Designing a minibinder for a DUF4265 domain-containing protein

The target is a DUF4265 domain-containing protein from Gammaproteobacteria.

Target sequence: MSKIFQRGDYVAIHENPVWRDESDFIIRAYLEENKGRNEWEQLWAKRLDDRRFSLCCIPFFAYNLALGDEVETDGSYVVEGVVRPSGQFTFRIWFGESTRPESKGDVVRQLEAIGASLEWSSDNLLAVSAKGAAQTKEVADYLYSRQNAGDLIYETGRQ

Starting binder sequence: NLTDEEFEQEADDLVEAAKQNPEEEEAIFEEFFDLVIDFTGLVGPIEDQKKFIRAHFEEALAQ

Folding the sequences together gives this model.
């Protein structure tokens, strides 16, 4: 089995892309070089043109990208930049290893009640996409309050 | 990320599960596809990647 399929570079993957049903193409974003090895994030996308794509997942690590952004790639399908912003805004939430499942569930339920889109990278990393200024503010205010309470750490997906 | 051994084990487990549960084969193939895409980091048209990976999945089922 593995003889036919060869291990690639390190790739952050999207097991449950939020818009999986709309996607028809896989592209990647460069993250960094770490210990002599390039690191990439896999991105599920809908093809718009030869090298233009609409993102179908919420970026976990790549900065300045958001769900629904139209991006341009090079010939190897590496993201070079955003050509049309979607208006979505990316947040990333890290939970501590000792965070109880019910606390994570409360955060998920509140973010869903606000109307944000959610995508898990791992047990402790949750990506969030907010649509428009009002929803973005609601998400930010909620996450700030939970961070101040010590329940999580968050960042925005902008650099 | 999976080690080579973890990938082989998970891939073999999915093929075995499909052999034991033919009615679940398509759902199991979708898991197998995701596993392979994660391990290889392949980019490109999903339809072409599914055709390639399905051919190998079906070959393994026939063993």
């Amino acid at each position: 089995m593995s003889k036919i399929f060869q291990r690639g570079d390190y790739v952050a993957i999207h097991e449950n892309p939020v818009w999986r049903d709309e996607s028809d193409f896989i592209i990647r974003a460069y993250l960094e070089e770490n210990k002599g090895r390039n690191e990439w994030e896999q991105l599920w996308a809908k093809r718009l043109d030869d090298r233009r794509f609409s993102l179908c997942c919420i970026p976990f690590f790549a900065y300045n990208l958001a769900l629904g952004d139209e991006v341009e790639t090079d010939g190897s399908y590496v993201v070079e930049g955003v050509v049309r912003p979607s208006g979505q805004f990316t947040f990333r939430i890290w939970f501590g290893e000792s965070t109880r499942p019910e606390s994570k569930g409360d955060v998920v339920r509140q973010l869903e009640a606000i109307g944000a889109s959610l995508e898990w990278s791992s047990d402790n990393l949750l990506a969030v996409s907010a649509k428009g200024a009002a929803q973005t503010k609601e998400v930010a205010d909620y996450l700030y309050s939970r961070q101040n309470a010590g329940d999580l750490i968050y960042e925005t997906g902008r650099q | 990320n999976l080690t080579d051994e973890e990938f082989e084990q998970e891939a073999d487990d999915l093929v075995e599960a499909a052999k034991q549960n033919p009615e679940e084969e398509e759902a199991i193939f979708e898991e197998f596809f995701d596993l392979v895409i994660d391990f290889t980091g392949l980019v490109g048209p999903i339809e072409d990647q599914k055709k390639f990976i399905r051919a190998h999945f079906e070959e393994a089922l026939a063993q």

Every structure and binding effect described here is predicted by computation, not measured.

What does p.Gly44Leu do in the binder's loop between helices 2 and 3? This candidate is predicted to bind far worse than the starting design and is dropped. Binder Gly44 makes a backbone-to-backbone hydrogen bond with target Ile26, whereas the leucine version cannot be placed reliably on the target. That close approach may need glycine's small size or flexibility.

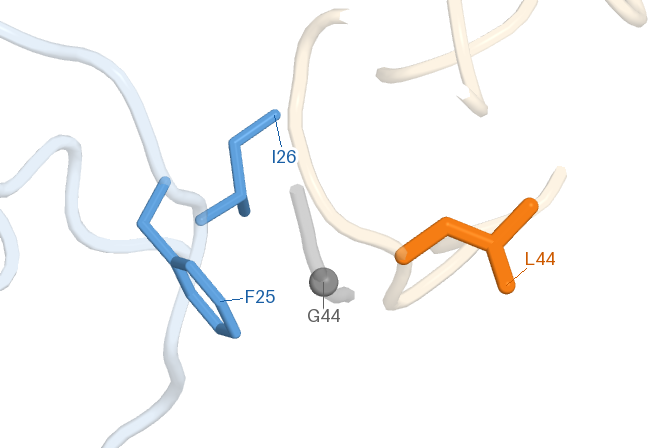
The p.Gly44Leu candidate overlaid on the earlier pose near target Phe25 and Ile26, with the old residue gray, the new orange and the target's blue. Throughout, dashed lines are the polar contacts of just the one model drawn; the text counts only contacts that most of the models share.

How does p.Phe39Met fare at the end of helix 2? It is expected to hurt. Binder Phe39 rests against target Gln6 and Arg7 while its backbone bonds to that of target Gly8. With methionine the binding position becomes uncertain, suggesting that a flexible hydrophobic chain is a poor substitute for the flat ring.

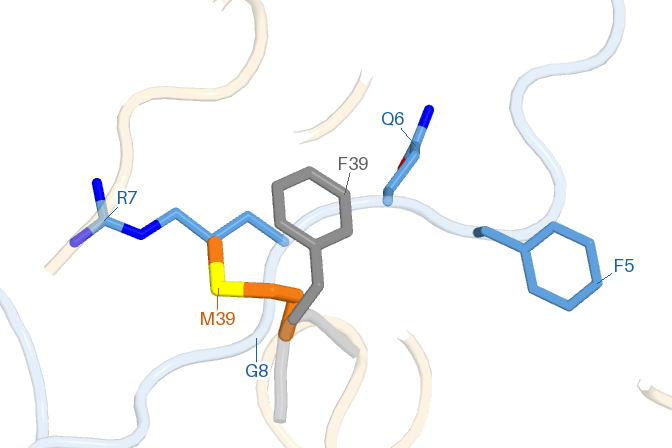
The p.Phe39Met edit beside target Phe5, Gln6, Arg7 and Gly8.

What follows from p.Val36Glu + p.Asp38Leu, both in helix 2? The pair is predicted to impair binding. Originally, binder Val36 touches target Phe5 and binder Asp38 touches target Ile13; the candidate yields no dependable complex. A charge beside the phenyl ring may be costly, but neither edit is tested alone.

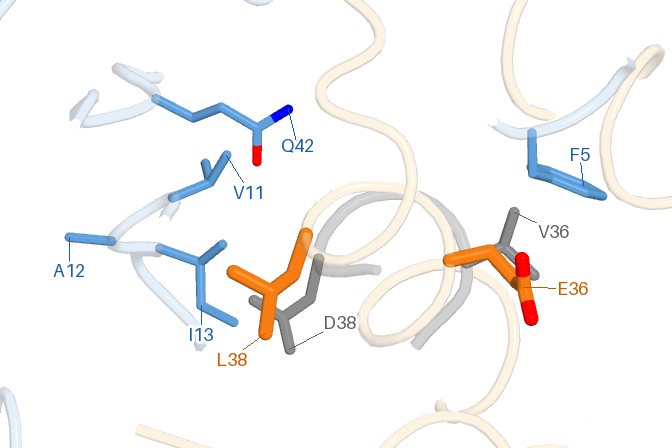
The p.Val36Glu + p.Asp38Leu edits with target Phe5, Ile13 and Gln42.

What happens with p.Phe39Thr? The result is a predicted loss, with no trustworthy placement of the binder. Short, polar threonine probably cannot cover target Gln6 and Arg7 as phenylalanine does. Together with the methionine result, this points to a preference for the ring.

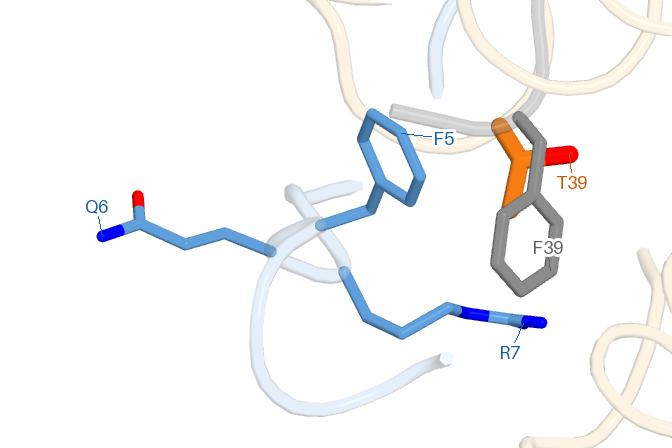
The p.Phe39Thr edit near target Phe5, Gln6 and Arg7.

How does p.Ile37Ser + p.Phe39Gln in helix 2 compare? It is predicted to bind much worse, so the starting design remains the best design so far. Polar residues replace binder Ile37, which lies against target Ile26, and the ring that covers target Gln6 and Arg7. No clear bound arrangement emerges; lost hydrophobic packing is a plausible cause, though each edit's share is unknown.

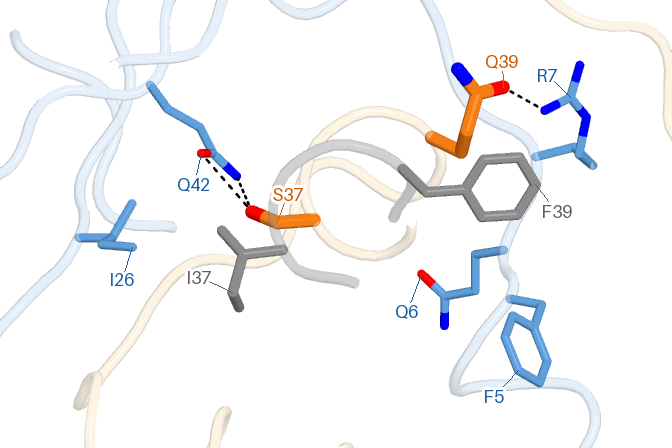
The p.Ile37Ser + p.Phe39Gln edits with target Gln6, Arg7, Ile26 and Gln42.

What comes of the loop edits p.Gly41Ser + p.Pro45Ser? They are predicted to improve binding, and both are carried forward. Binder Gly41 only grazes target Val11, but serine meets target Gly8 and hydrogen-bonds to the backbone and side chain of target Asp9. Binder Ser45 keeps proline's contact with target Phe25. Binder Asp38 and Leu42 gain hydrogen bonds to target Gln42 and Tyr10, respectively, while binder Val43 loses contact with target Ile26. The added bonds may explain the gain, but credit belongs to the pair.

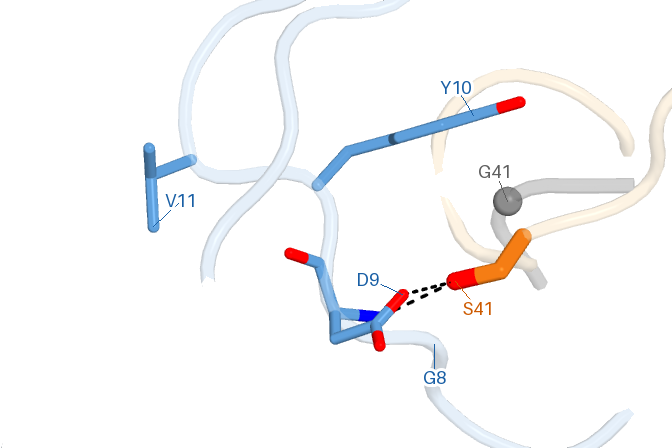
The p.Gly41Ser edit beside target Gly8, Asp9, Tyr10 and Val11.

What is the effect of p.Asp38Asn in helix 2? It is expected to help and joins the best design so far. Both residues touch target Ile13 and hydrogen-bond to target Gln42, but aspartate puts a negative charge near target Glu15. The neutral amide probably relieves that repulsion. Elsewhere, binder Glu8 shifts from target Met1 to Ser2, and binder Ala11 also leaves target Met1.

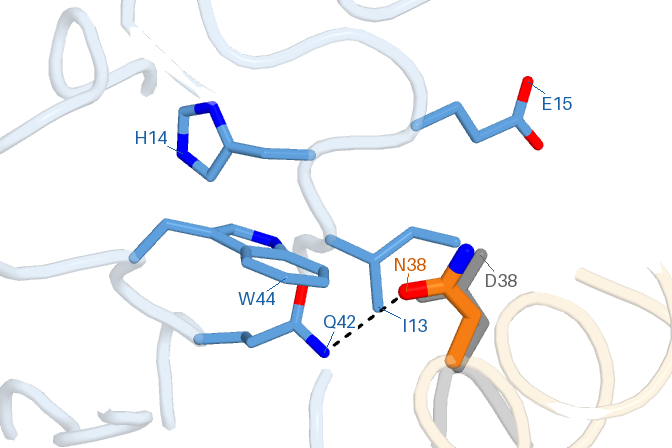
The p.Asp38Asn edit among target Ile13, Glu15, Gln42 and Trp44.

Where does p.Glu8Asp + p.Phe52Ile, in helices 1 and 3, lead? Predicted binding is about the same, and neither edit is kept. Binder Asp8 retains glutamate's contacts with target Ser2 and adds hydrogen bonds to the backbone of target Met1 and Ser2, where helix 1 also packs more extensively. However, binder Ile52 scarcely reaches target Phe5, which phenylalanine does contact, and binder Phe32 loses that ring too. These changes may cancel.

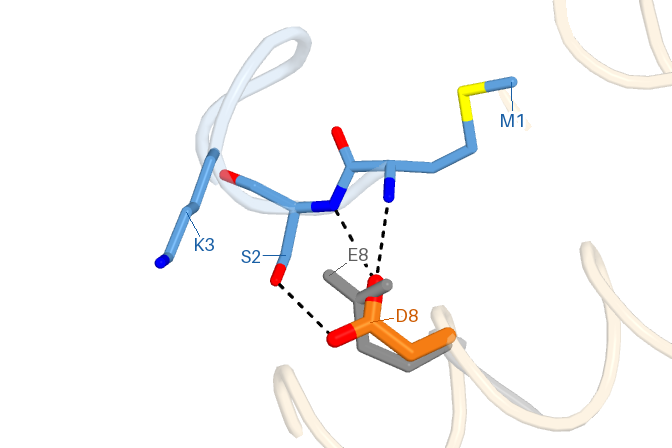
The p.Glu8Asp edit with target Met1, Ser2 and Lys3.

What does p.Asp4Glu do in helix 1? It is predicted to be harmless but offers no advantage, so aspartate stays. Binder Asp4 forms a salt bridge with target Arg7, which the longer glutamate hardly contacts. That bridge apparently contributes little.

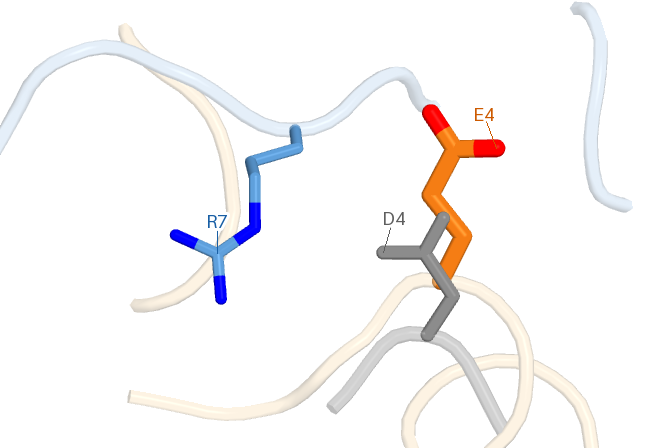
The p.Asp4Glu edit and target Arg7.

How does the charge reversal p.Glu8Lys fare? Predicted binding is essentially unchanged, and the edit is set aside. Lysine still lies against target Ser2 but lacks glutamate's hydrogen bond to it, suggesting that neither the bond nor the negative charge is essential.

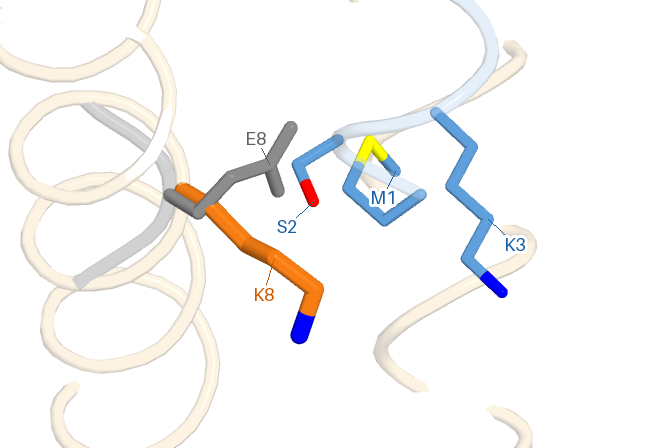
The p.Glu8Lys edit near target Met1, Ser2 and Lys3.

What results from p.Gly44Asp + p.His56Arg, in the loop and helix 3? This is a large predicted loss, and both edits are discarded. Before the edits, binder Gly44 bonds to the backbone of target Ile26, and binder His56 sits against target Ile4 and Phe5. Afterward, the complex is too uncertain to read. The outcome fits a need for glycine in the loop, although arginine could also contribute.

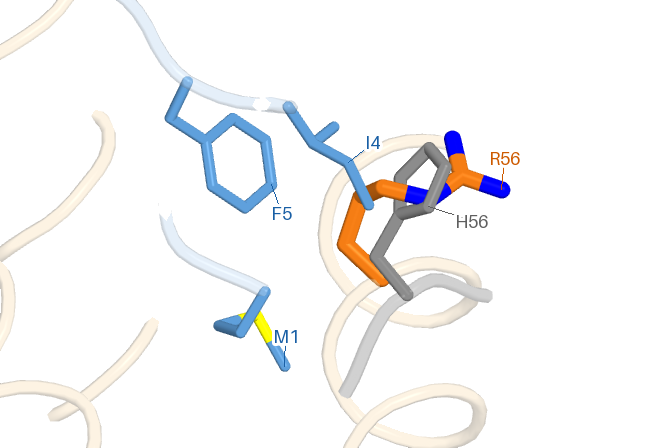
The p.His56Arg edit overlaid on the earlier pose, with target Met1, Ile4 and Phe5.

What about p.Glu8Trp in helix 1? It is predicted to be neutral and is not adopted. Tryptophan trades glutamate's hydrogen bond to target Ser2 for broad contact with target Met1, Ser2, Lys3 and Phe5, while binder Lys50 comes near the similarly charged target Arg20. The extra packing does not explain the outcome; this position may simply be tolerant.

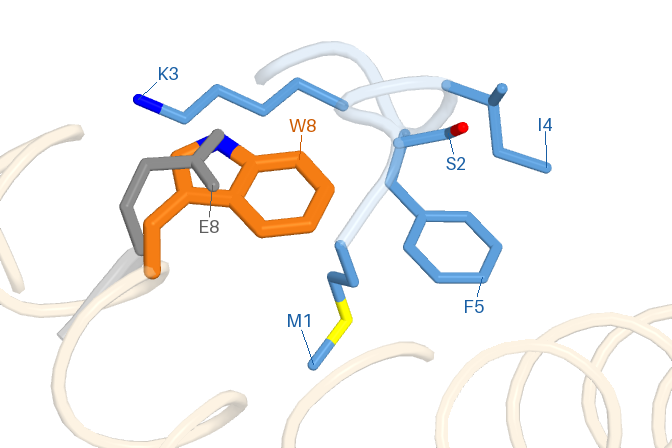
The p.Glu8Trp edit alongside target Met1 through Phe5.

How does p.Phe39Leu + p.Leu42Ser, in helix 2 and the following loop, turn out? The pair is predicted to be harmful and is left behind. Both positions keep their backbone hydrogen bonds, to target Gly8 and Tyr10 respectively, but binder Leu39 touches target Arg7 without reaching Gln6. Binder Ser41 exchanges its bond to the side chain of target Asp9 for contacts with target Gly8 and Tyr10, and binder Ile37 loses a backbone bond to target Gln42. Removing the ring is again a likely cause, though not isolated here.

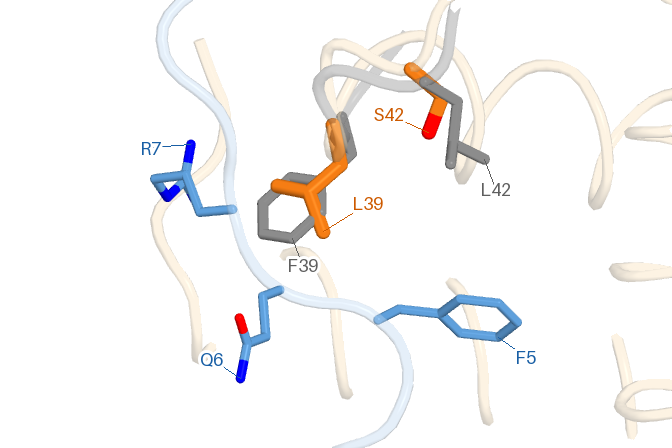
The p.Phe39Leu + p.Leu42Ser edits with target Phe5, Gln6 and Arg7.

What happens with p.Gln49Ile in helix 3? This candidate is predicted to bind better and becomes the best design so far. Binder Gln49 has no lasting contact with the target, whereas isoleucine settles against target Ile26. Extending the hydrophobic cluster there seems to outweigh a lost contact between binder Ile37 and target Trp44.

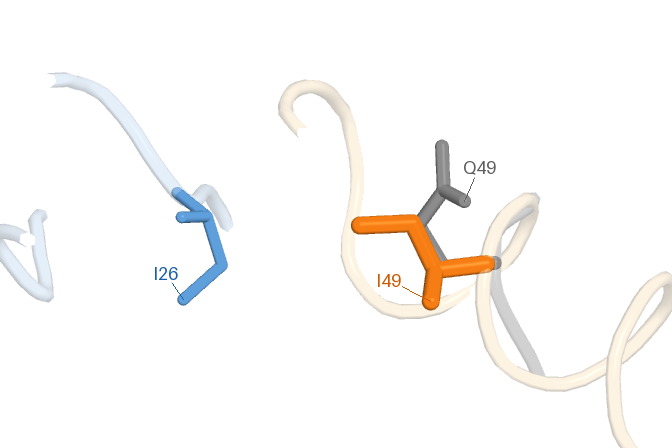
The p.Gln49Ile edit beside target Ile26.

What does p.Ser41Gln + p.Ile46Ser do to the loop and helix 3? It is expected to hurt greatly and is rejected. Binder Ser41 hydrogen-bonds to target Asp9, while binder Ile46 bonds to the backbone of target Asp24 and nestles among target Asp24, Phe25, Ile26 and Trp44. The candidate has no convincing bound position. Serine may leave that hydrophobic site underfilled and glutamine may be too long for the loop, but the effects cannot be separated.

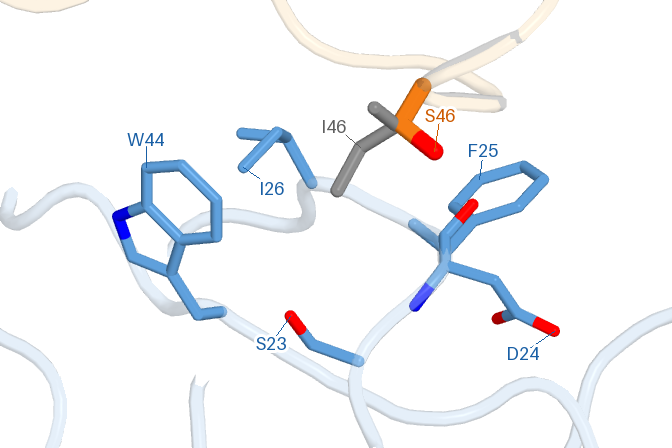
The p.Ile46Ser edit overlaid on the earlier pose, with target Asp24, Phe25, Ile26 and Trp44.

How does p.Ile49Leu in helix 3 compare? It is predicted to bind about equally well, so isoleucine stays. Leucine maintains the contact with target Ile26, and binder Val43 adds contacts with target Ile27 and Tyr77. Hydrophobic character seems to matter more here than exact branching.

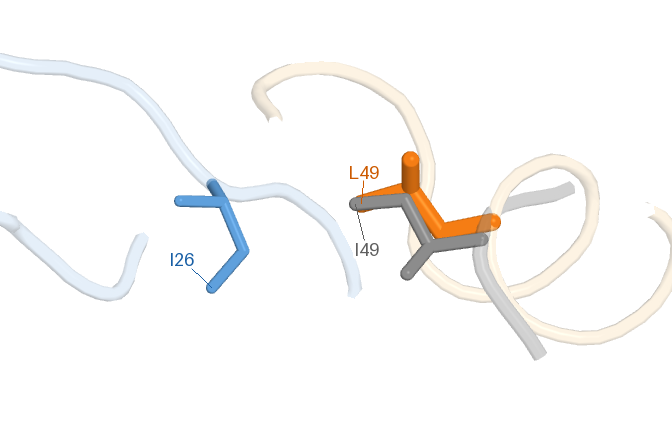
The p.Ile49Leu edit beside target Ile26.

The best design overall carries p.Asp38Asn + p.Gly41Ser + p.Pro45Ser + p.Gln49Ile. It is predicted to bind far better than the starting design, with a confidently modelled interface.

Final binder sequence: NLTDEEFEQEADDLVEAAKQNPEEEEAIFEEFFDLVINFTSLVGSIEDIKKFIRAHFEEALAQ

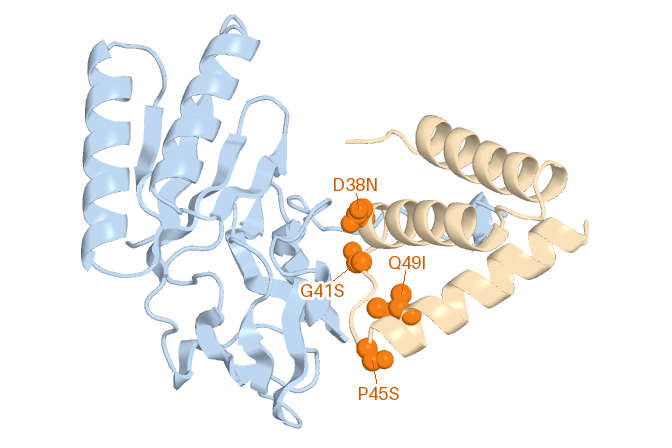
The whole final complex, with the target pale blue, the binder pale orange and side chains that differ from the start as orange spheres.

The predictions favor a binder that combines backbone hydrogen bonds with hydrophobic cover. Binder Phe39, Gly44 and Ile46 pair with the backbone of target Gly8, Ile26 and Asp24, respectively. Binder Ile37, Val43, Ile46 and either isoleucine or leucine at 49 surround target Ile26. Binder Phe7, Phe32, Val36, Phe52, Ile53 and His56 gather around target Phe5, though none is tested alone.

Among the binder side chains tried, the predictions prefer phenylalanine at 39, glycine at 44, neutral asparagine at 38 and, as a pair, serines at 41 and 45. Positions 4 and 8 tolerate the substitutions tried without benefiting. The predictions argue against replacing binder Gly44, removing the ring at 39 or placing negative charge near target Glu15. Less certainly, because the evidence comes from paired edits, they discourage polar or charged replacements for binder Val36, Ile37 and Ile46.